# Nanobody mutations against enhancer of rudimentary homolog

The target is enhancer of rudimentary homolog from Parachela, in a sequence that may be one domain of the protein: MAHTILLLQTTANPASRTYCDYETEDECLEGICRIFELNLRKSMPGEGSITYDIRDLYDFIDRLEDISIMVSQEPKGSPLYLPRGKQFIKEAIYELLLRVRNKQ
The starting binder is a nanobody, numbered sequentially from its first residue: EVKLVESGGGLVQPGGSLRLSCAASGSVGIINNMGWYRQTPGKQRDLVADILILGDTNYGDSVKGRFTISRDNTKNTVYLQMNSLKPEDTAVYYCYGGFLDGSRYWGQGTQVTVSS

Modelled complex:
């Protein structure tokens, strides 16, 4: 269980900066996917279904002005968090989706 | 090669229920969207319901509250529970699967007929 902090700036405007924290890295990565899915629904008004491939998600992450996650290195008693950037996030999301598929 | 196999269609009286199944088989990748569309003669296929890999669902307006989509992760299978069926629900129902590599597949369709 690795407490994880999402740091996000969606546009060049500093007012678009926000953060969220999650109990685990996986919950944080799922949160990023859900932000992406919400963005797709808004960009496709009148669409009944949203369909995307991994490149759409990667492009979304790349278009963000900034995104990083801060991942706790110890479960207890340590203030150590490692920052992870766009490339790490993309790879980790792909691995998450593989794990979700394999929960069979 | 991926195949989508539908089952559960048939004839039912108004007010009745049916449960459709769609199983994905073959060497499947990551399926990020699975669900159903329906089509009547002379019209385009309309979304009935779908479910995304993380569990988000979406429904066509005419079926909200009557139909429920669900997923059995142990079988790569989605189900459509169709309650309170109306003659207007009569159509060919097609299973649809969208994959994370960009590929998309359709089933051959199953007929649902709601008639007194």
């Amino acid at each position: 269980m690795a407490h994880t902090i999402l740091l996000l700036q969606t546009t060049a405007n500093p007012a678009s900066r926000t953060y969220c924290d999650y109990e685990t890295e996986d919950e944080c990565l799922e949160g990023i996917c859900r932000i992406f899915e919400l963005n797709l629904r808004k960009s496709m008004p009148g669409e009944g279904s949203i369909t995307y491939d991994i490149r759409d998600l990667y492009d979304f992450i790349d278009r963000l002005e900034d995104i990083s996650i801060m991942v706790s290195q110890e479960p207890k008693g340590s203030p150590l968090y490692l920052p992870r950037g766009k490339q790490f996030i993309k790879e980790a999301i792909y691995e998450l989706l593989l794990r979700v598929r394999n929960k069979q | 090669e991926v195949k989508l196999v539908e089952s559960g269609g048939g004839l039912v009286q108004p007010g009745g229920s049916l449960r459709l199944s769609c199983a994905a088989s073959g060497s499947v990748g990551i399926i990020n969207n699975m669900g159903w569309y329906r089509q009547t003669p002379g019209k385009q296929r309309d979304l009935v319901a779908d479910i995304l890999i993380l569990g988000d669902t979406n429904y066509g307006d005419s079926v909200k509250g009557r139909f429920t989509i669900s997923r059995d992760n142990t079988k790569n299978t989605v189900y459509l529970q169709m309650n309170s069926l109306k003659p207007e629900d009569t159509a060919v129902y097609y299973c649809y699967g969208g994959f994370l590599d960009g590929s998309r597949y359709w089933g051959q369709g199953t007929q649902v007929t709601v008639s007194s």
All structures and binding effects described here are computed predictions; none has been measured in a laboratory.

Step 1. Problem: Binder Gly98, in CDR3, makes no steady contact with the target. What does the mutation Gly98Ala do?
Solution: It is predicted to be deleterious, so the starting design stays as the current lead. The model finds no reliable placement for Ala98 against the target. The contacts don't explain the loss, though even one added methyl group may disturb a tight loop.

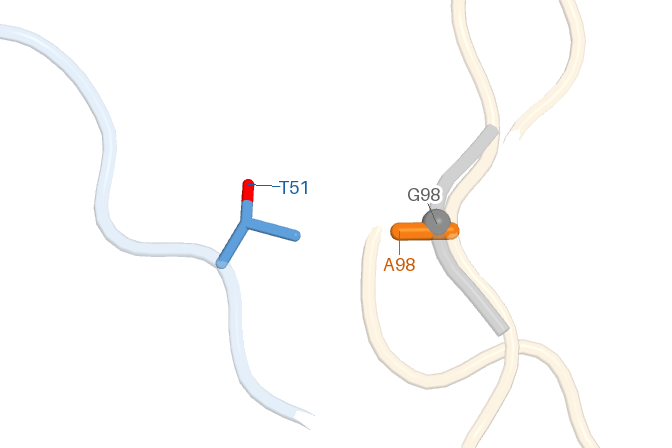
Close-up of Gly98Ala laid onto the earlier design's pose, with the old side chain in gray, the new one in orange and target Thr51 in blue. Throughout, dashed lines are the polar contacts of just the one model drawn; only those that persist from model to model count as bonds in the text.

Step 2. Problem: Binder Leu52, in CDR2, rests against target Glu37 and Ile50. Can a polar side chain take over, as in Leu52Asn?
Solution: The mutant is predicted to bind more weakly, and the current lead is unchanged. Asn52 has no dependable position at the interface. Shorter and polar, it probably cannot replace the nonpolar contact Leu makes.

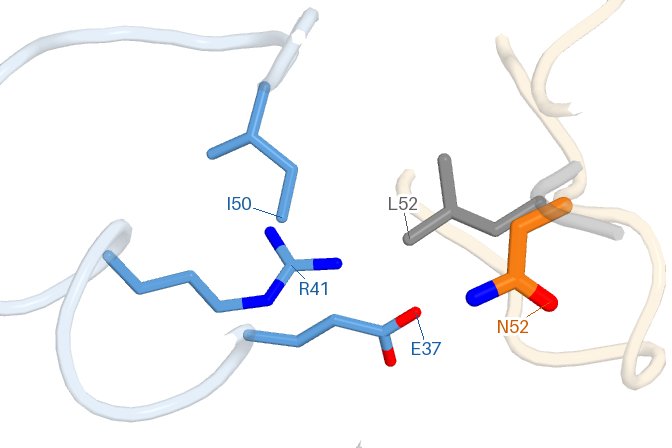
Close-up of Leu52Asn laid onto the earlier design's pose, with target Glu37, Arg41 and Ile50.

Step 3. Problem: Binder Leu100, in CDR3, sits among target Tyr52, Asp53, Ile54, Tyr94 and Leu97, and its backbone hydrogen-bonds to the backbone of Ile54. Does its branching matter, as tested by Leu100Ile?
Solution: Predicted affinity increases, and Leu100Ile becomes the current lead. Ile100 keeps the backbone bond but touches only Asp53, Ile54 and Leu97. Fewer contacts don't explain a gain; the different shape of an equally nonpolar side chain may.

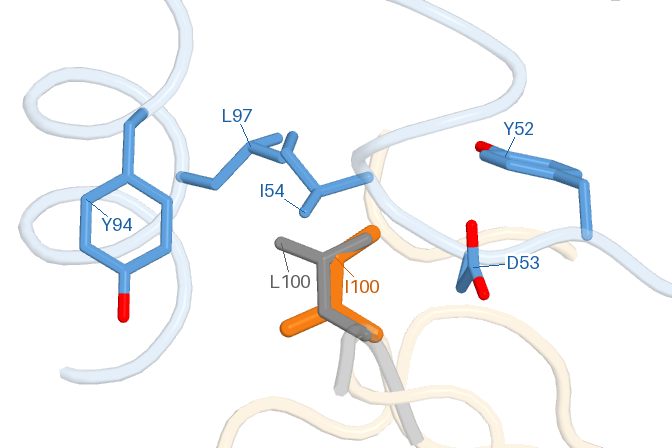
Close-up of Leu100Ile, with target Tyr52, Asp53, Ile54, Tyr94 and Leu97.

Step 4. Problem: Binder Asn32, in CDR1, lies against target Tyr52, and its side chain hydrogen-bonds to that residue's backbone. What if it becomes a long, charged residue, through Asn32Lys?
Solution: The model predicts a large loss, and the current lead stands. Lys32 gets no trustworthy pose. Its length and positive charge probably don't suit a spot that the short, neutral Asn fills.

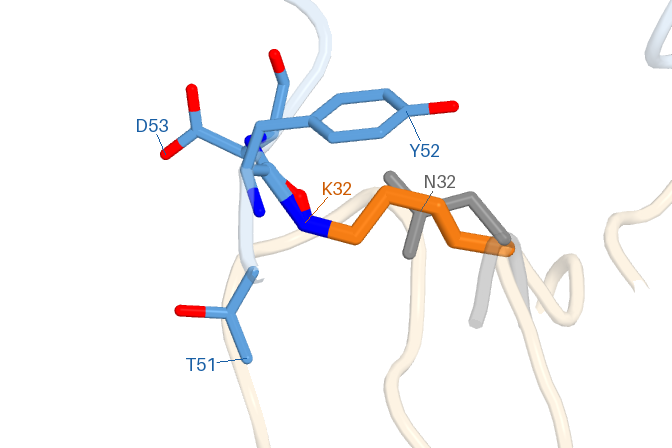
Close-up of Asn32Lys, with target Thr51, Tyr52 and Asp53.

Step 5. Problem: In CDR2, binder Leu52 touches target Glu37 and Ile50, while binder Gly55 has no steady contact. What happens when both become positive, in Leu52Arg/Gly55Arg?
Solution: The pair is more likely to bind, by the model, and becomes the current lead. Arg52 forms a salt bridge with target Glu37, despite lying near the like charge of target Arg41. The Arg55 side chain hydrogen-bonds to the backbone of target Gln104. Nearby, binder Asp56 trades its salt bridge with target Arg41 for one with Arg34, and binder Asn73 gains contacts with Val100 and Arg101. Opposite charges meeting at Glu37 may help, but the two mutations are not tested apart.

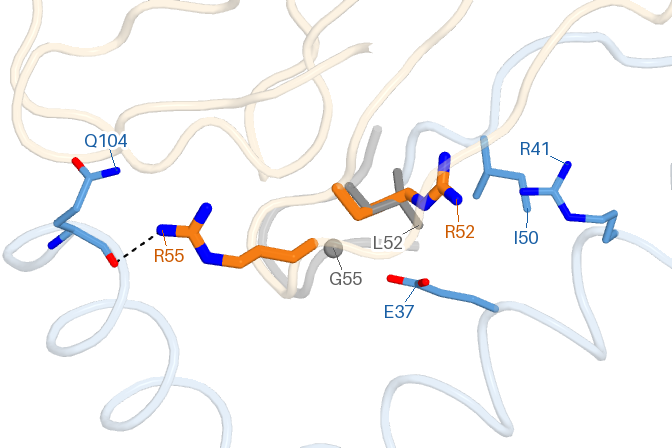
Close-up of Leu52Arg/Gly55Arg, with target Glu37, Arg41, Ile50 and Gln104.

Step 6. Problem: Binder Gly102, in CDR3, only grazes target Asp53. Would a side chain here, from Gly102Asn, add useful contact?
Solution: It is predicted to be deleterious, and the current lead is kept. Asn102 does reach target Tyr52 and Asp53, but binder Asn33 loses its hydrogen bond to target Ser49. The added bulk may cost the loop more than the new contact returns.

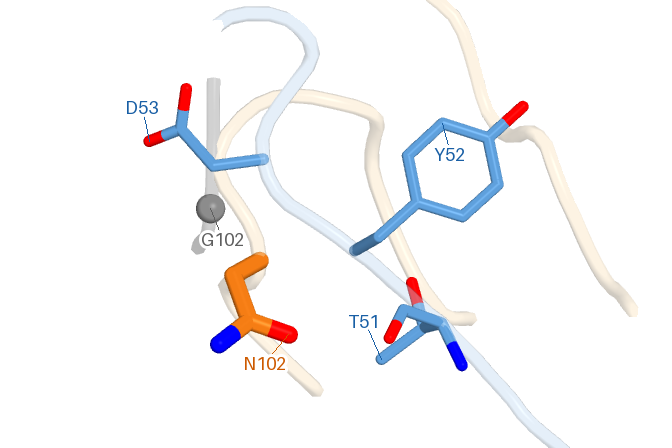
Close-up of Gly102Asn, with target Thr51, Tyr52 and Asp53.

Step 7. Problem: Binder Ile100 now lies against target Ile54 and Tyr94, with its backbone bonded to that of Ile54. Can this CDR3 position carry a negative charge, as in Ile100Asp?
Solution: Predicted affinity decreases sharply, so Ile100 remains in the current lead. Asp100 keeps the backbone bond but loses the side-chain contacts. Binder Asn33 also drops its bond to target Ser49, while binder Arg52 gains one to the backbone of Ile50. A charged group is probably a poor match for this largely nonpolar spot.

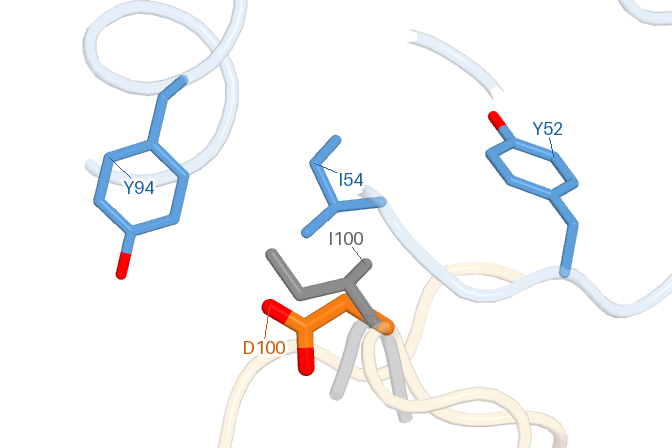
Close-up of Ile100Asp, with target Tyr52, Ile54 and Tyr94.

Step 8. Problem: Binder Asp101, in CDR3, comes only loosely near target Asp53 and Arg55. Does a large aromatic ring do better, through Asp101Tyr?
Solution: The mutant is less likely to bind, by the model, and the current lead holds. Tyr101 does rest on target Ile54, and its backbone hydrogen-bonds to target Arg55. Binder Arg52 gains a bond to the backbone of Ile50, and binder Asn33 loses one there. Contacts alone don't account for the loss; removing a negative charge near target Arg55 may contribute.

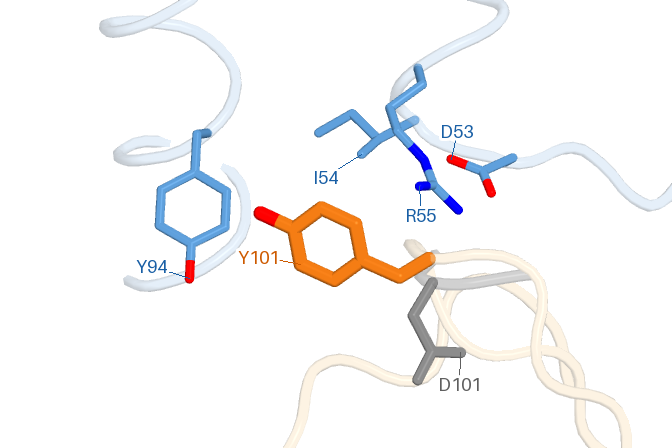
Close-up of Asp101Tyr, with target Asp53, Ile54, Arg55 and Tyr94.

Step 9. Problem: Binder Tyr96, in CDR3, hydrogen-bonds to target Thr51. Can a smaller aromatic residue replace it, as in Tyr96His?
Solution: This gives a large predicted loss, and the current lead keeps Tyr96. His96 hardly meets Thr51. Binder Ile53 gains contact with target Leu97, but binder Asn33, Leu54 and Arg55 lose contacts with Ile50, Val100 and Gln104 respectively. His is probably too small to fill Tyr's place.

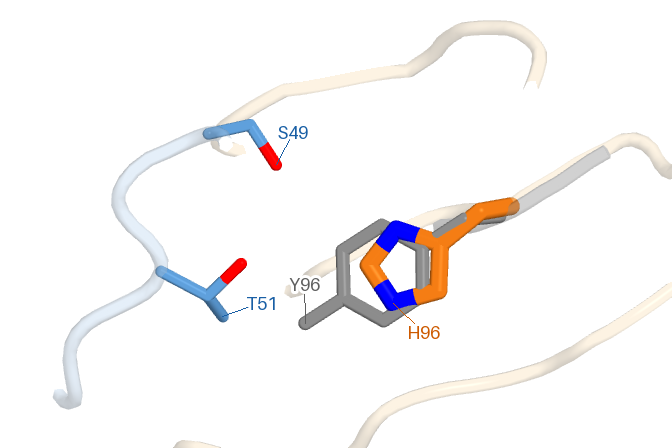
Close-up of Tyr96His, with target Ser49 and Thr51.

Step 10. Problem: In CDR2, binder Ile53 covers target Val100 and Arg101, and the side chain of binder Arg55 hydrogen-bonds to the backbone of Gln104. What follows from Ile53Asp/Arg55Ser?
Solution: The double mutant is predicted to bind far more weakly, leaving the current lead in place. Neither new residue settles into a reliable pose. Asp swaps a nonpolar side chain for a charged one and Ser is much shorter than Arg, but the step cannot divide the blame.

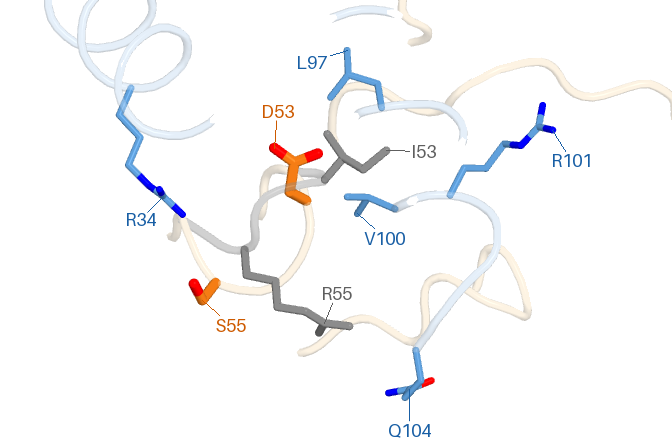
Close-up of Ile53Asp/Arg55Ser laid onto the earlier design's pose, with target Arg34, Leu97, Val100, Arg101 and Gln104.

Step 11. Problem: Binder Ile53 still touches target Val100 and Arg101. Is a slightly smaller nonpolar residue enough, as in Ile53Val?
Solution: Predicted affinity falls heavily, and the current lead is retained. Val53 is left without a dependable placement. Val is one carbon shorter, so Ile's full size probably matters here.

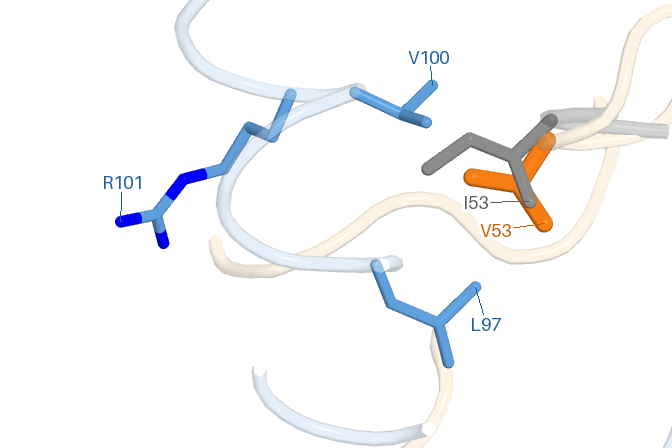
Close-up of Ile53Val, with target Leu97, Val100 and Arg101.

Step 12. Problem: Binder Asn32, in CDR1, bonds to the backbone of target Tyr52 and lies against it, while binder Asp50, in CDR2, hydrogen-bonds to target Ser49. Can both be replaced, by Asn32Ser/Asp50Pro?
Solution: The combination is predicted to be strongly deleterious, and the current lead does not change. The model places neither residue with confidence. Ser is shorter than Asn, and Pro's side chain cannot hydrogen-bond, but the two effects remain tangled.

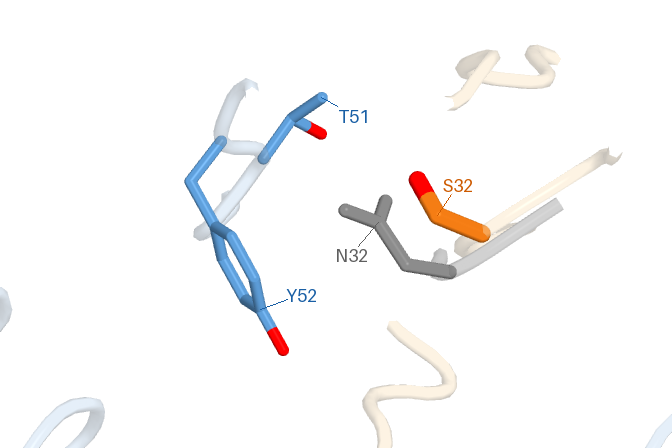
Close-up of Asn32Ser laid onto the earlier design's pose, with target Thr51 and Tyr52.

Step 13. Problem: Binder Leu54, in CDR2, lies against target Glu30, Cys33, Leu97 and Val100, and its backbone hydrogen-bonds to target Arg34. Does a polar side chain work here, as in Leu54Gln?
Solution: A severe loss is predicted, so Leu54 stays in the current lead. Gln54 has no convincing pose. Its polar end is probably unwelcome beside the nonpolar Leu97 and Val100.

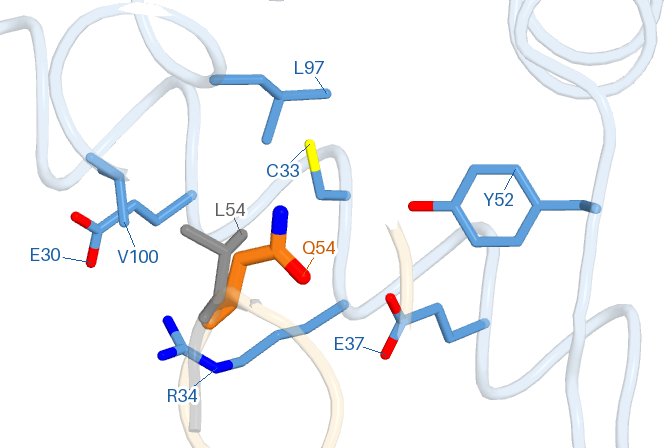
Close-up of Leu54Gln laid onto the earlier design's pose, with target Glu30, Cys33, Arg34, Glu37, Tyr52, Leu97 and Val100.

Step 14. Problem: The side chain of binder Asn33, in CDR1, hydrogen-bonds to target Ser49 and Thr51 and to the backbone of Ile50. What does a negative charge change, in Asn33Asp?
Solution: The mutation is predicted to be neutral, and the current lead keeps Asn33. Asp33 retains only the bond to Thr51, and binder Asp50 loses its bond to Ser49. In exchange, binder Tyr37 and Tyr96 both gain contact with Ser49. These changes may roughly cancel.

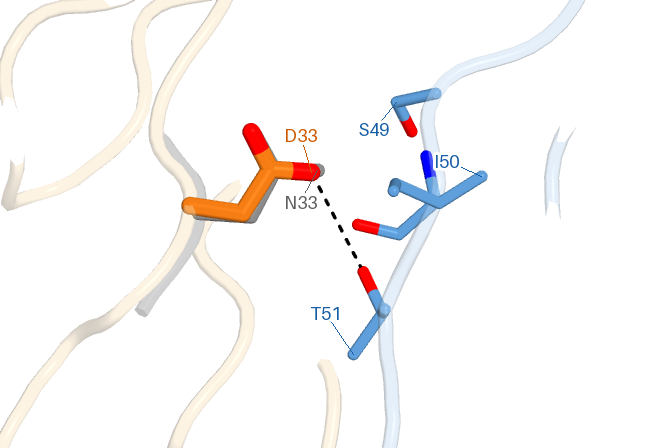
Close-up of Asn33Asp, with target Ser49, Ile50 and Thr51.

Step 15. Problem: Binder Ile100, in CDR3, rests on target Ile54 and Tyr94. With Arg52 and Arg55 now present, is Leu acceptable again, through Ile100Leu?
Solution: The model predicts a large drop in binding, and Ile100 stays in the current lead. Leu100 keeps the backbone bond to Ile54, but its side chain shifts to target Leu97. Since both residues are equally nonpolar, side-chain shape is the likelier cause.

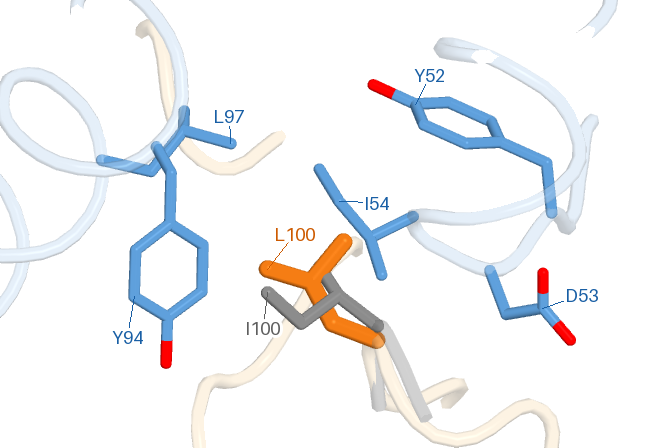
Close-up of Ile100Leu, with target Tyr52, Asp53, Ile54, Tyr94 and Leu97.

Step 16. Problem: Binder Asn33 makes polar contacts with target Ser49, Ile50 and Thr51. Can CDR1 do without them, as Asn33Leu asks?
Solution: Yes: a predicted gain makes Asn33Leu part of the current lead. Leu33 lies against Ser49. Around it, binder Tyr37 bonds to Ser49, Arg52 to the backbone of Ile50 and Arg104 to Thr51, though Asp50 and Arg104 lose some packing. A nonpolar side chain needs no polar partners of its own, which may help here.

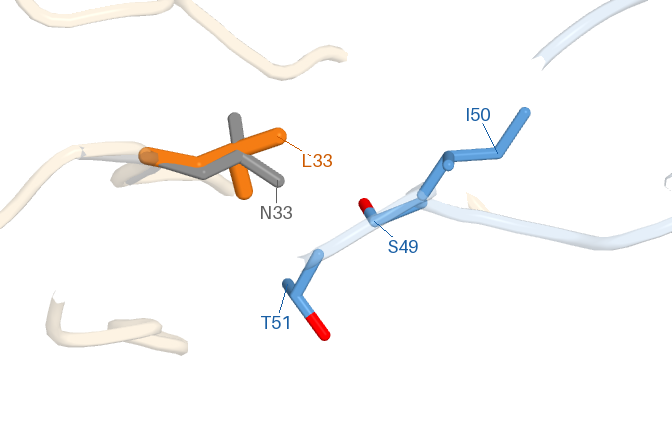
Close-up of Asn33Leu, with target Ser49, Ile50 and Thr51.

Step 17. Problem: Binder Ile53, in CDR2, covers target Val100 and Arg101. What if the replacement is small and partly polar, as in Ile53Thr?
Solution: It is predicted to bind much more weakly, and the current lead remains. Thr53 still reaches target Leu97 and Val100, but binder Arg55 loses its bond to Gln104, and binder Leu54 and Asp56 lose contacts with Val100 and Arg34. Thr is smaller and more polar than Ile, which probably suits this spot poorly.

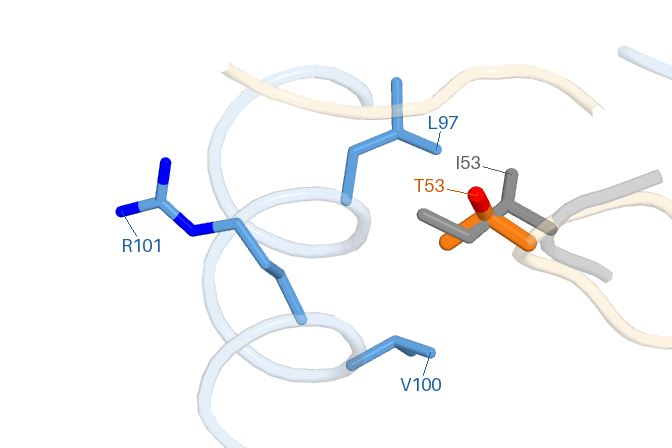
Close-up of Ile53Thr, with target Leu97, Val100 and Arg101.

Step 18. Problem: Binder Phe99, in CDR3, is only marginally close to target Tyr52 and Asp53. Does it need its aromatic ring, or will Phe99Leu do?
Solution: The mutation is predicted to be beneficial and joins the current lead. Leu99 has just a faint contact with Tyr52, so the interface doesn't explain the gain. A smaller nonpolar side chain may simply suit the loop better.

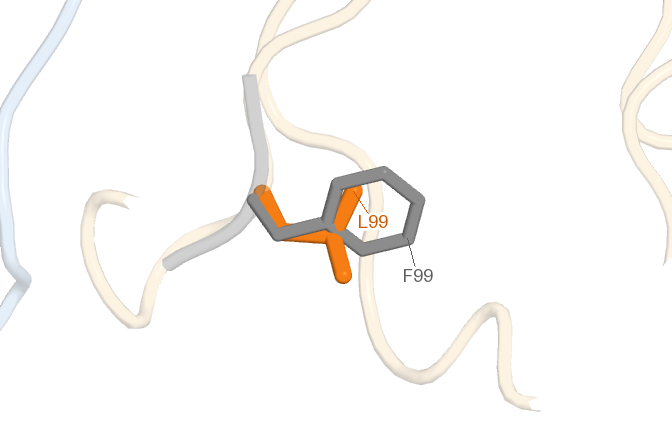
Close-up of Phe99Leu, where no target residue is close enough to be drawn.

Step 19. Problem: Binder Ile30, in CDR1, touches target Tyr94, Leu97, Leu98 and Arg101, while binder Arg52, in CDR2, pairs with Glu37 and bonds to the backbone of Ile50. How does Ile30Tyr/Arg52Lys fare?
Solution: It is far less likely to bind, by the model, and the current lead is unchanged. Neither new residue has a secure pose. Tyr is bulkier and more polar than Ile, whereas Lys keeps Arg's positive charge, but the step cannot say which mutation does the harm.

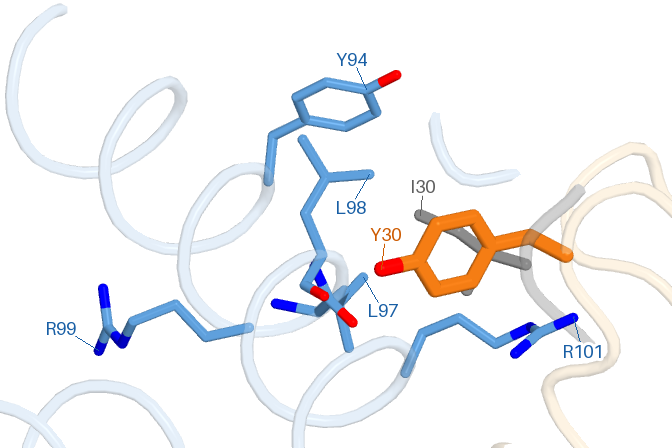
Close-up of Ile30Tyr, with target Tyr94, Leu97, Leu98, Arg99 and Arg101.

The best design overall carries Asn33Leu, Leu52Arg, Gly55Arg, Phe99Leu and Leu100Ile, and is predicted to bind far more tightly than the start: EVKLVESGGGLVQPGGSLRLSCAASGSVGIINLMGWYRQTPGKQRDLVADIRILRDTNYGDSVKGRFTISRDNTKNTVYLQMNSLKPEDTAVYYCYGGLIDGSRYWGQGTQVTVSS

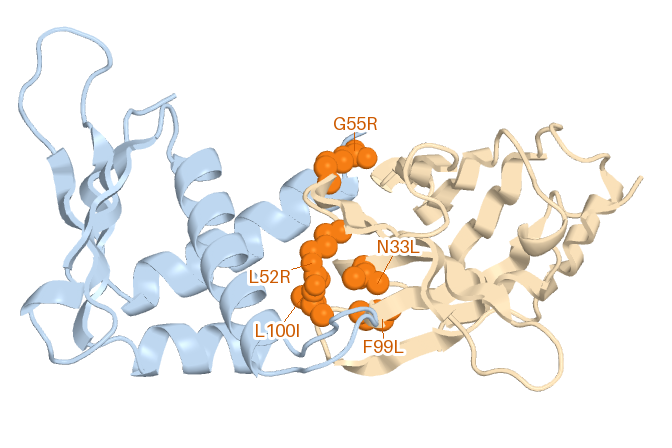
The whole final complex, with the target in pale blue, the binder in pale orange and the side chains that differ from the start as orange spheres.

What does this target want from a binder? The predictions favor nonpolar side chains of the right shape against its helices. Ile53 faces Val100 and Arg101, and neither Val nor Thr replaces it. Leu54 should stay nonpolar beside Cys33, Leu97 and Val100. At position 100, Ile is preferred to Leu, and Asp is to be avoided.

Charge appears useful at the edge of the site. Arg52 pairs with target Glu37 and Arg55 reaches the backbone of Gln104, though their benefit is known only for the pair. Asn is a poor choice at 52.

Near target Ser49 to Tyr52, the predictions favor keeping Tyr96 and Asn32; Lys fails at 32, while Ser is tested only alongside a change at Asp50. Position 33 is more forgiving: Asp is tolerated and Leu is preferred. In CDR3, Gly98, Asp101 and Gly102 are best left alone, even though they contact the target little, and Leu is favored at 99. Ile30 also looks worth keeping, with less certainty, because its only replacement comes with Arg52Lys.